The starting design is a 120-residue nanobody that rests all three CDR loops against its target, the UPF0102 protein IJ21_21350 from Paenibacillaceae. Nothing here has been assayed: structures and effects on binding alike are predictions.

Target: MNNEYGRMPSALSRRHVTGRKGEQAALEHLERHGYTIIGRNWRCRSGELDLIATEGDRIVFVEVRSRRSVNRFGTPLESVDVRKQLQVRATAQVFLRARGLEHCKIRFDVIAVIIGPGGEIAELKHIEGAF

Starting design: QLQLVETGGGLVKPGGSLRLSCVVSGFTSSLIPLAWVRQAPGKELEWVSDILWGTNNAWYADSVKGRFTISTDNAKNTLYLQMSSLKPEDTAVYYCARVRNVESGFYDYWGQGTQVTVSS

A model of the two together, with the target as the first chain:
Amino acid sequence: MNNEYGRMPSALSRRHVTGRKGEQAALEHLERHGYTIIGRNWRCRSGELDLIATEGDRIVFVEVRSRRSVNRFGTPLESVDVRKQLQVRATAQVFLRARGLEHCKIRFDVIAVIIGPGGEIAELKHIEGAF
Amino acid sequence: QLQLVETGGGLVKPGGSLRLSCVVSGFTSSLIPLAWVRQAPGKELEWVSDILWGTNNAWYADSVKGRFTISTDNAKNTLYLQMSSLKPEDTAVYYCARVRNVESGFYDYWGQGTQVTVSS
């Protein structure tokens, strides 16, 4: 949604997005750990930012990676390839300029989520400063 | 600890103007979103506006866009809501609150509220 759309408090309840269980788990993790969420699925020509949060005086861009537990082979979930890292960094700079936040401290994190067979969160790792 | 105190409410005629203040204490100047939220008699809470403290990052509900302006004064640790072209529908208790999630509307600290009444 764009920033002009009015945001309505929904009796303090949270809605689950069925196709985005990993992102929802990451968002809840950040809230419990003192982060404030200031953006989600922010897009421009350069790419997309999954979650944007603040921690004190720092803006934290969080790349969310998820995988079902039955698919445990391959590259470690917390690993982000160089092309994706560059895309995320470029998109973050566009965000910072659009919001007048170019002078803020920033950090790039990864939250890796393993989804269990029943759709439950089996494991969550938060890697601060992942790239 | 974070404390929020609203003032500036009152009775005003339709078309009039009013400025609400929210004095914020117990926080340092950092990237903290603060909001104005209102509740009309018998209605649910309605988000009005929020701003990321110390920036020009501000958002407004469609119902107030063009009539209300949110701002901060860092020297006075104060959040403002300048209201103009007031309508009877703006009658509500107005709260300032700290936002934890701008997407879902989670607020973890609230002021006591200030009454705004728009009536002939």

Numbering runs sequentially along each chain, with no antibody scheme, and residues belong to the binder unless marked as the target's. In CDR3, Arg100 and Val102 form backbone hydrogen bonds with Ile37 in a target strand, while Asn101 reaches the target's Glu31 and Glu103 lies against its Arg40. In CDR1, Leu31 nestles among target Thr54, Asp57, Ile59 and Cys104, and Pro33 touches target Thr36. CDR2 meets the target's Arg99 and Leu101.

## Design 1: Asn101Gly

Once Asn101Gly is introduced, the nanobody is predicted to bind more weakly than the starting design. Asn101 hydrogen-bonds to Glu31 on a target helix and touches target Ile37, whereas the glycine variant cannot be placed reliably. Losing the amide and loosening the loop may both contribute. Asn101 stays.

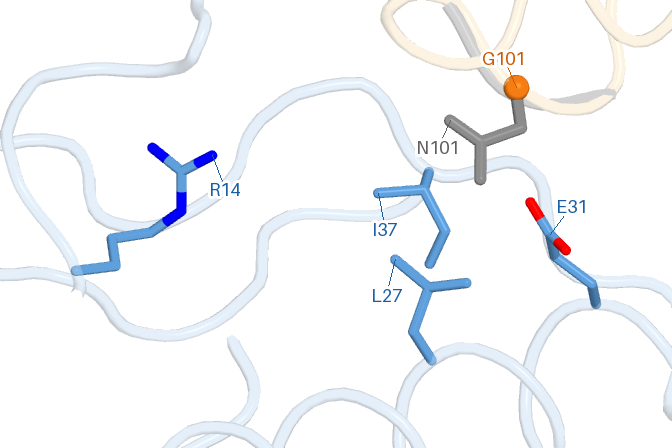
Asn101Gly, with the old residue in gray, the new in orange, and target Leu27, Glu31 and Ile37 in blue. These views use one predicted model apiece and draw its polar contacts as dashes; only those that persist from model to model count as bonds in the text.

## Design 2: Glu103Asp

For Glu103Asp, predicted binding is about level with the starting design. The shorter acid still lies against target Arg40, and a shift in pose brings Ser29 onto target Gly56 without evident benefit. The replacement is not kept.

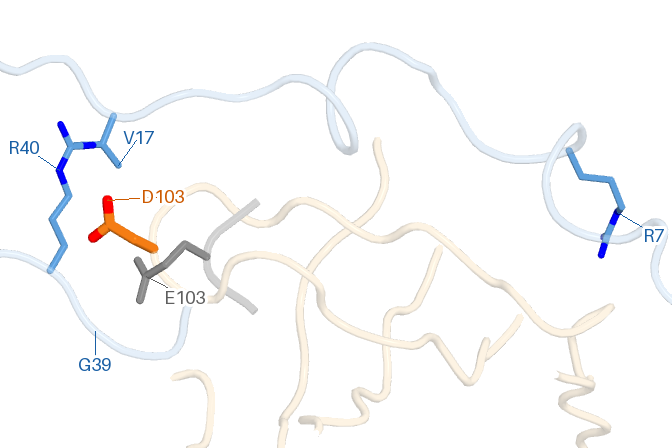
Glu103Asp with target Gly39 and Arg40.

## Design 3: Glu103Val

Checked computationally, Glu103Val looks like an upgrade and becomes the best design so far. The pose shifts, and valine takes over the contact with target Arg40. Neither acid forms a salt bridge there, so a compact nonpolar group may suit this spot better than a negative charge.

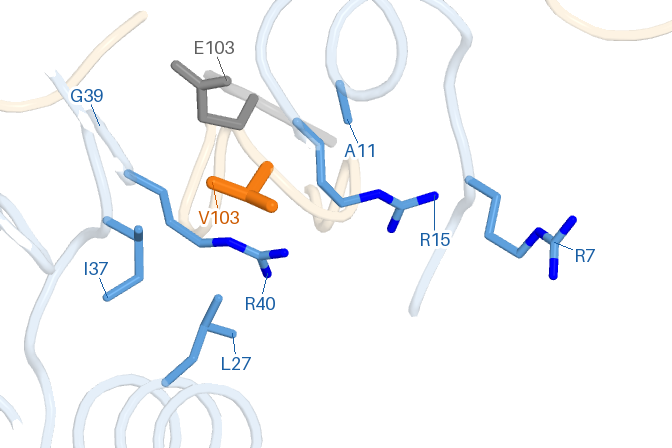
Glu103Val with target Leu27, Ile37 and Arg40.

## Design 4: Leu31Lys

The computed effect of Leu31Lys, against the best design so far, is strongly negative. Leucine fits among target Thr54, Asp57, Ile59 and Cys104, but lysine yields no dependable pose. Despite the nearby aspartate, a charge is probably costly in this partly nonpolar patch. Leu31 stays.

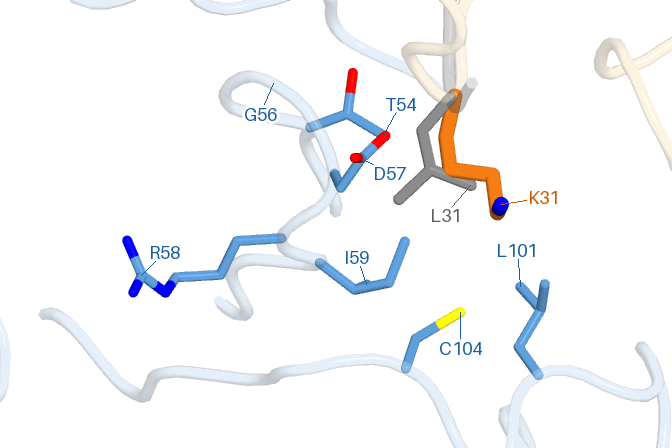
Leu31Lys with target Thr54, Asp57, Ile59 and Cys104.

## Design 5: Asn101Ile

One would expect the Asn101Ile variant to bind far more weakly than the best design so far. Asparagine rests against target Glu31 and Ile37; with isoleucine, the binder's placement is uncertain. A branched hydrocarbon may be a poor neighbor for that glutamate, and it is dropped.

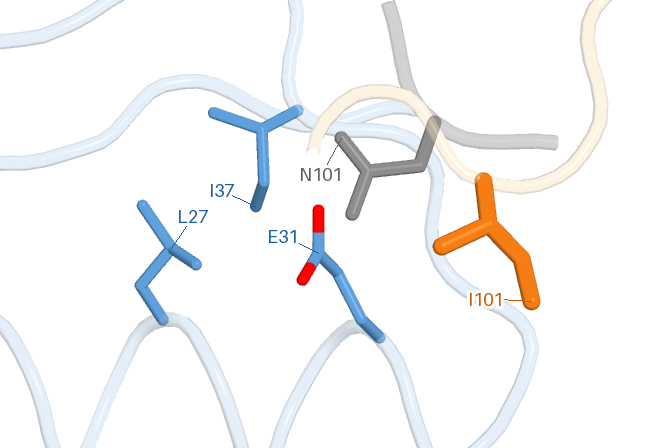
Asn101Ile with target Leu27, Glu31 and Ile37.

## Design 6: Arg100Gln

With Arg100Gln in place, predicted binding becomes much weaker. Arginine hydrogen-bonds to the backbone of target Glu31 and Tyr35 and touches target Gly34. The variant has no convincing pose, perhaps because glutamine is shorter and has fewer donors for backbone carbonyls. Arg100 is retained.

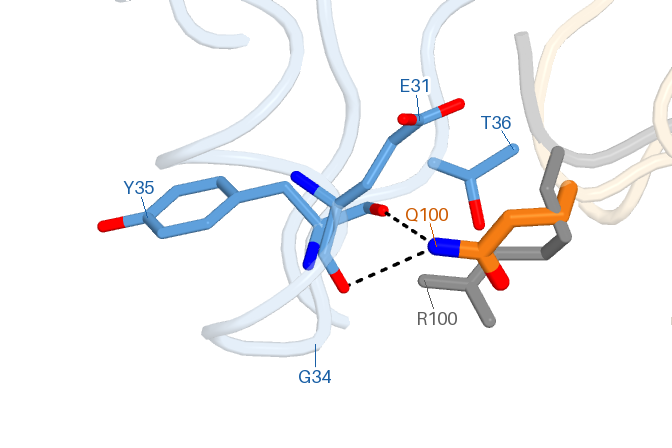
Arg100Gln with target Glu31, Gly34, Tyr35 and Thr36.

## Design 7: Asn57Glu and Asp108His

For Asn57Glu with Asp108His, the modelled result is a large loss relative to the best design so far. Asn57 leans on target Arg99, while Asp108 has no consistent target partner. Glutamate might seem a natural match for arginine, but no reliable pose emerges. Neither replacement can be blamed alone, and both are dropped.

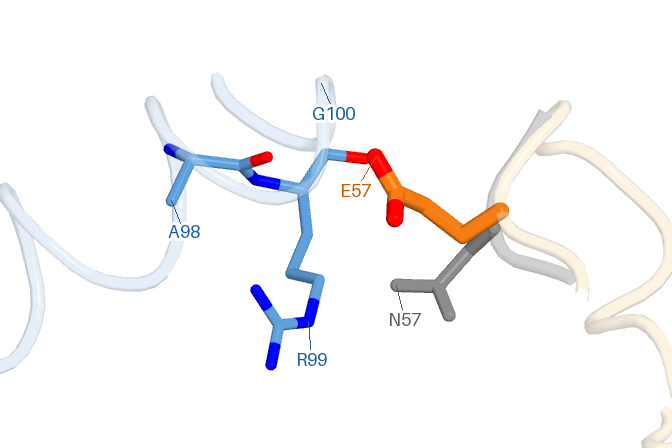
Asn57Glu, laid onto the earlier design's pose, with target Ala98, Arg99 and Gly100.

## Design 8: Asn57Ser

In silico, Asn57Ser looks like an improvement, and it joins Val103 in the best design so far. The pose shifts, and this CDR2 position trades its contact with target Arg99 for one with target Leu101. A smaller polar side chain may let the loop settle more comfortably.

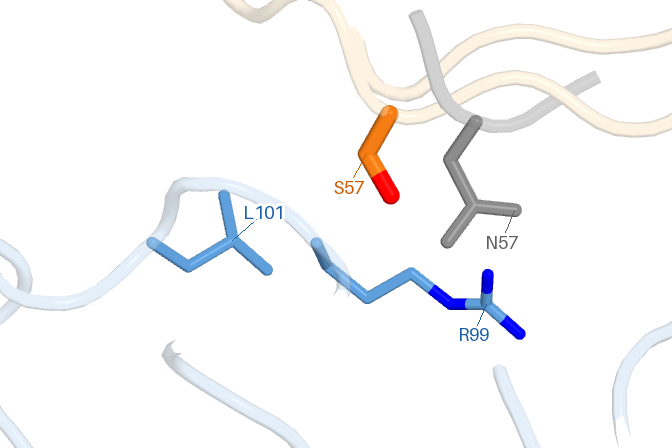
Asn57Ser with target Arg99 and Leu101.

## Design 9: Asn101Leu

Computed against the best design so far, Asn101Leu is sharply negative for binding. Asparagine hydrogen-bonds to target Glu31 and touches target Ile37, whereas leucine leaves the pose unresolved. Taken with glycine and isoleucine, this suggests that the small polar amide matters. Asn101 stays.

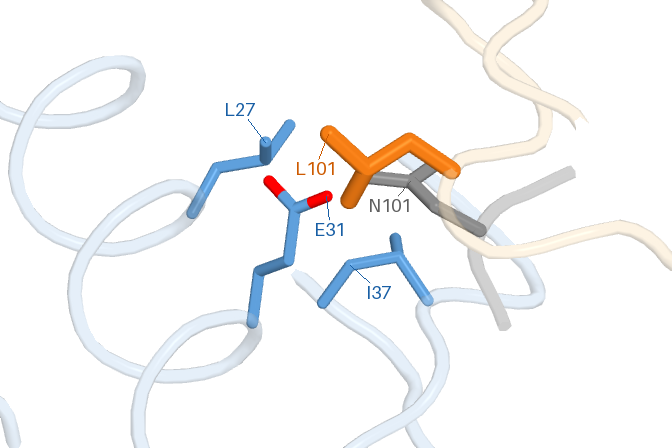
Asn101Leu with target Leu27, Glu31 and Ile37.

## Design 10: Val102Ile

The Val102Ile variant is expected to bind much more weakly than the best design so far. Isoleucine keeps the backbone bond to target Ile37 and the contact with target Ile38, but loses target Arg7. The pose shifts, and Arg100 exchanges a hydrogen bond to the target backbone at Gly34 for one at Glu31. The extra carbon may crowd a close fit, though the contacts hardly explain so large a loss. Val102 stays.

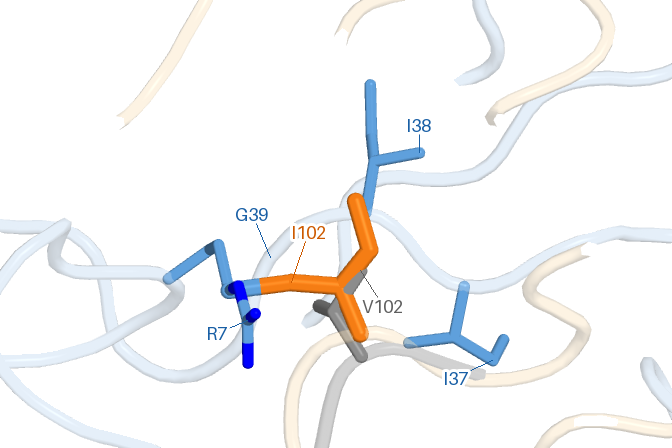
Val102Ile with target Arg7, Ile37 and Ile38.

## Design 11: Leu31Phe and Asp50Trp

Once Leu31Phe and Asp50Trp are introduced, the nanobody becomes a weaker binder in the model. Phenylalanine keeps target Asp57 and Cys104 but loses target Thr54 and Arg58. Tryptophan gives up Asp50's salt bridge with target Arg7 and lies against target Ile38 in a shifted pose. Either exchange could be responsible, and neither is kept.

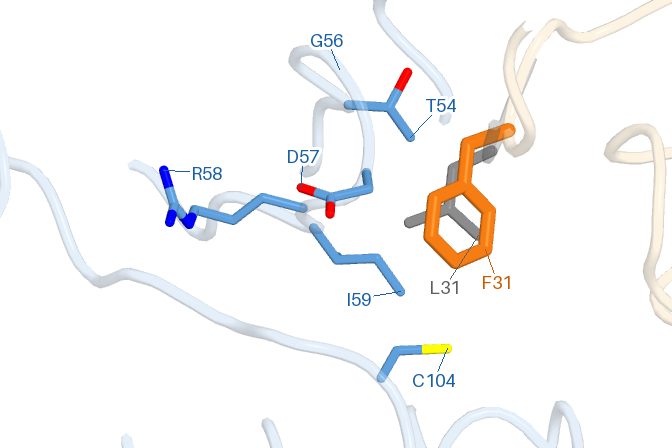
Leu31Phe with target Thr54, Asp57, Arg58 and Cys104.

## Design 12: Ser30Phe and Ser104Arg

For Ser30Phe with Ser104Arg, the predicted result is a gain over the best design so far, and both are carried forward. Each serine only grazes the target. Phe30 now rests on target Asp57, and Arg104 forms a salt bridge with target Glu31. The longer side chains plausibly extend the interface, though their contributions cannot be separated.

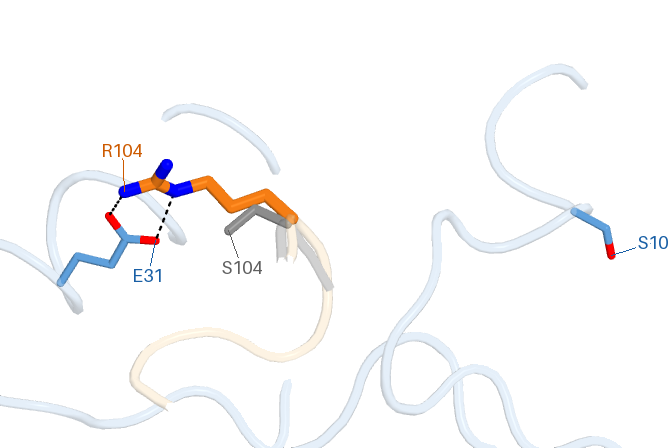
Ser104Arg with target Ser10 and Glu31.

## Design 13: Pro33Val and Leu52Ile

Checked by computation, Pro33Val with Leu52Ile looks like a wash. Valine keeps proline's contact with target Thr36 but loses target Ile38. Isoleucine only brushes target Ile38 and Leu101, where leucine sits firmly. The shifted pose seems to tolerate this lighter packing, but the pair is not adopted.

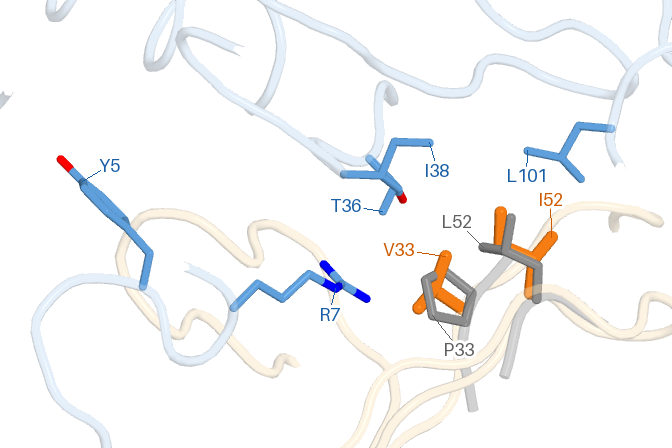
Pro33Val and Leu52Ile with target Thr36, Ile38 and Leu101.

## Design 14: Phe30Leu and Pro33Tyr

One would expect Phe30Leu with Pro33Tyr to bind far less tightly than the best design so far. Leu30 still touches target Asp57 and adds a backbone hydrogen bond to it. Tyr33 keeps target Ile38 but loses target Thr36. As the pose shifts, Leu52 leaves target Ile38 and Ala58 loses its backbone bond to target Arg99. The bulky tyrosine may displace CDR2, but its effect is not isolated. Both replacements are dropped.

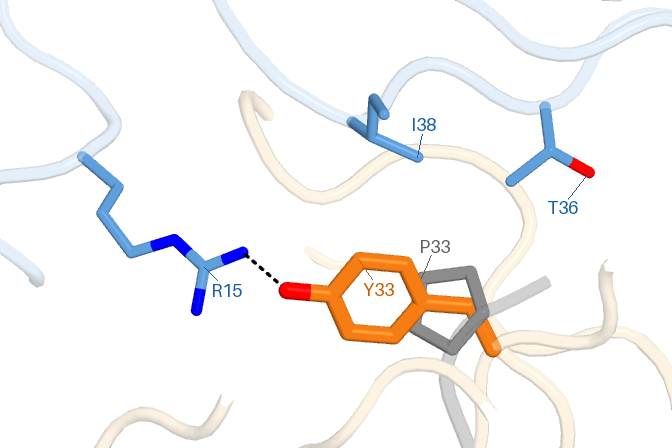
Pro33Tyr, with the old binder laid onto the new pose, and target Thr36 and Ile38.

## Design 15: Ser57Asp and Val99Tyr

The computed outcome of Ser57Asp with Val99Tyr is strongly negative for binding. Ser57, which by now hydrogen-bonds to target Arg99, gives way to an aspartate that forms a salt bridge there. Val99 skims target Thr36, whereas tyrosine meets target Ser10. The pose shifts, Leu31 loses target Asp57 and Arg58, and Leu52 loses target Leu101, although CDR1 gains other contacts. The rearrangement may outweigh the salt bridge, and either replacement could cause it. Neither is kept.

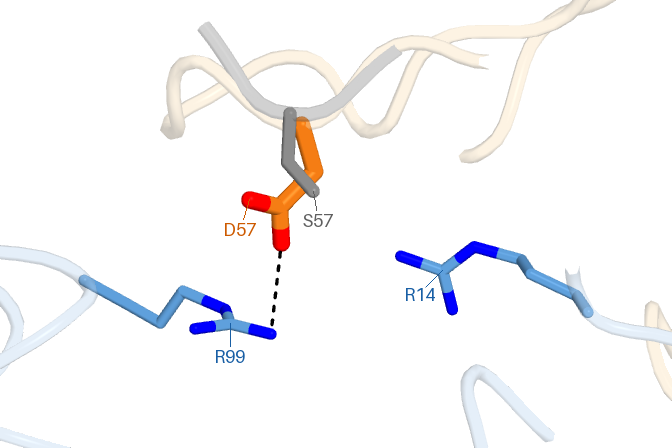
Ser57Asp, with the old binder laid onto the new pose, and target Arg14 and Arg99.

## What the target wants

The best design overall is Design 12, carrying Ser30Phe, Asn57Ser, Glu103Val and Ser104Arg. It is predicted to bind far better than the start, with moderate confidence in its modelled interface.

Final design: QLQLVETGGGLVKPGGSLRLSCVVSGFTSFLIPLAWVRQAPGKELEWVSDILWGTNSAWYADSVKGRFTISTDNAKNTLYLQMSSLKPEDTAVYYCARVRNVVRGFYDYWGQGTQVTVSS

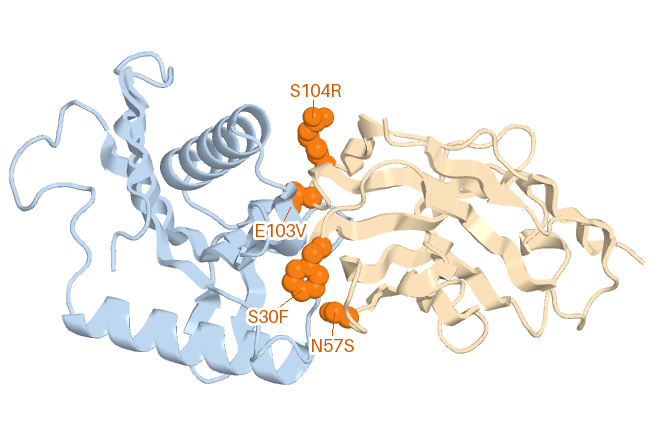
The final complex, with the target pale blue, the binder pale orange and side chains that differ from the start as orange spheres.

The predictions favor a CDR3 paired with the target strand at Ile37, with arginine at 100 to reach the target backbone, asparagine at 101 beside target Glu31, and compact valines at 102 and 103. They also favor leucine at 31 near target Thr54, and a small, neutral serine at 57 near target Arg99. Phe30 and Arg104 help as a pair, supplying packing and a salt bridge.

They disfavor lysine at 31, glutamine at 100, glycine or branched hydrocarbons at 101, and even the modest step to isoleucine at 102. Acids at 57 and aromatics at 31, 33, 50 or 99 also warrant caution, although each appears only alongside another replacement.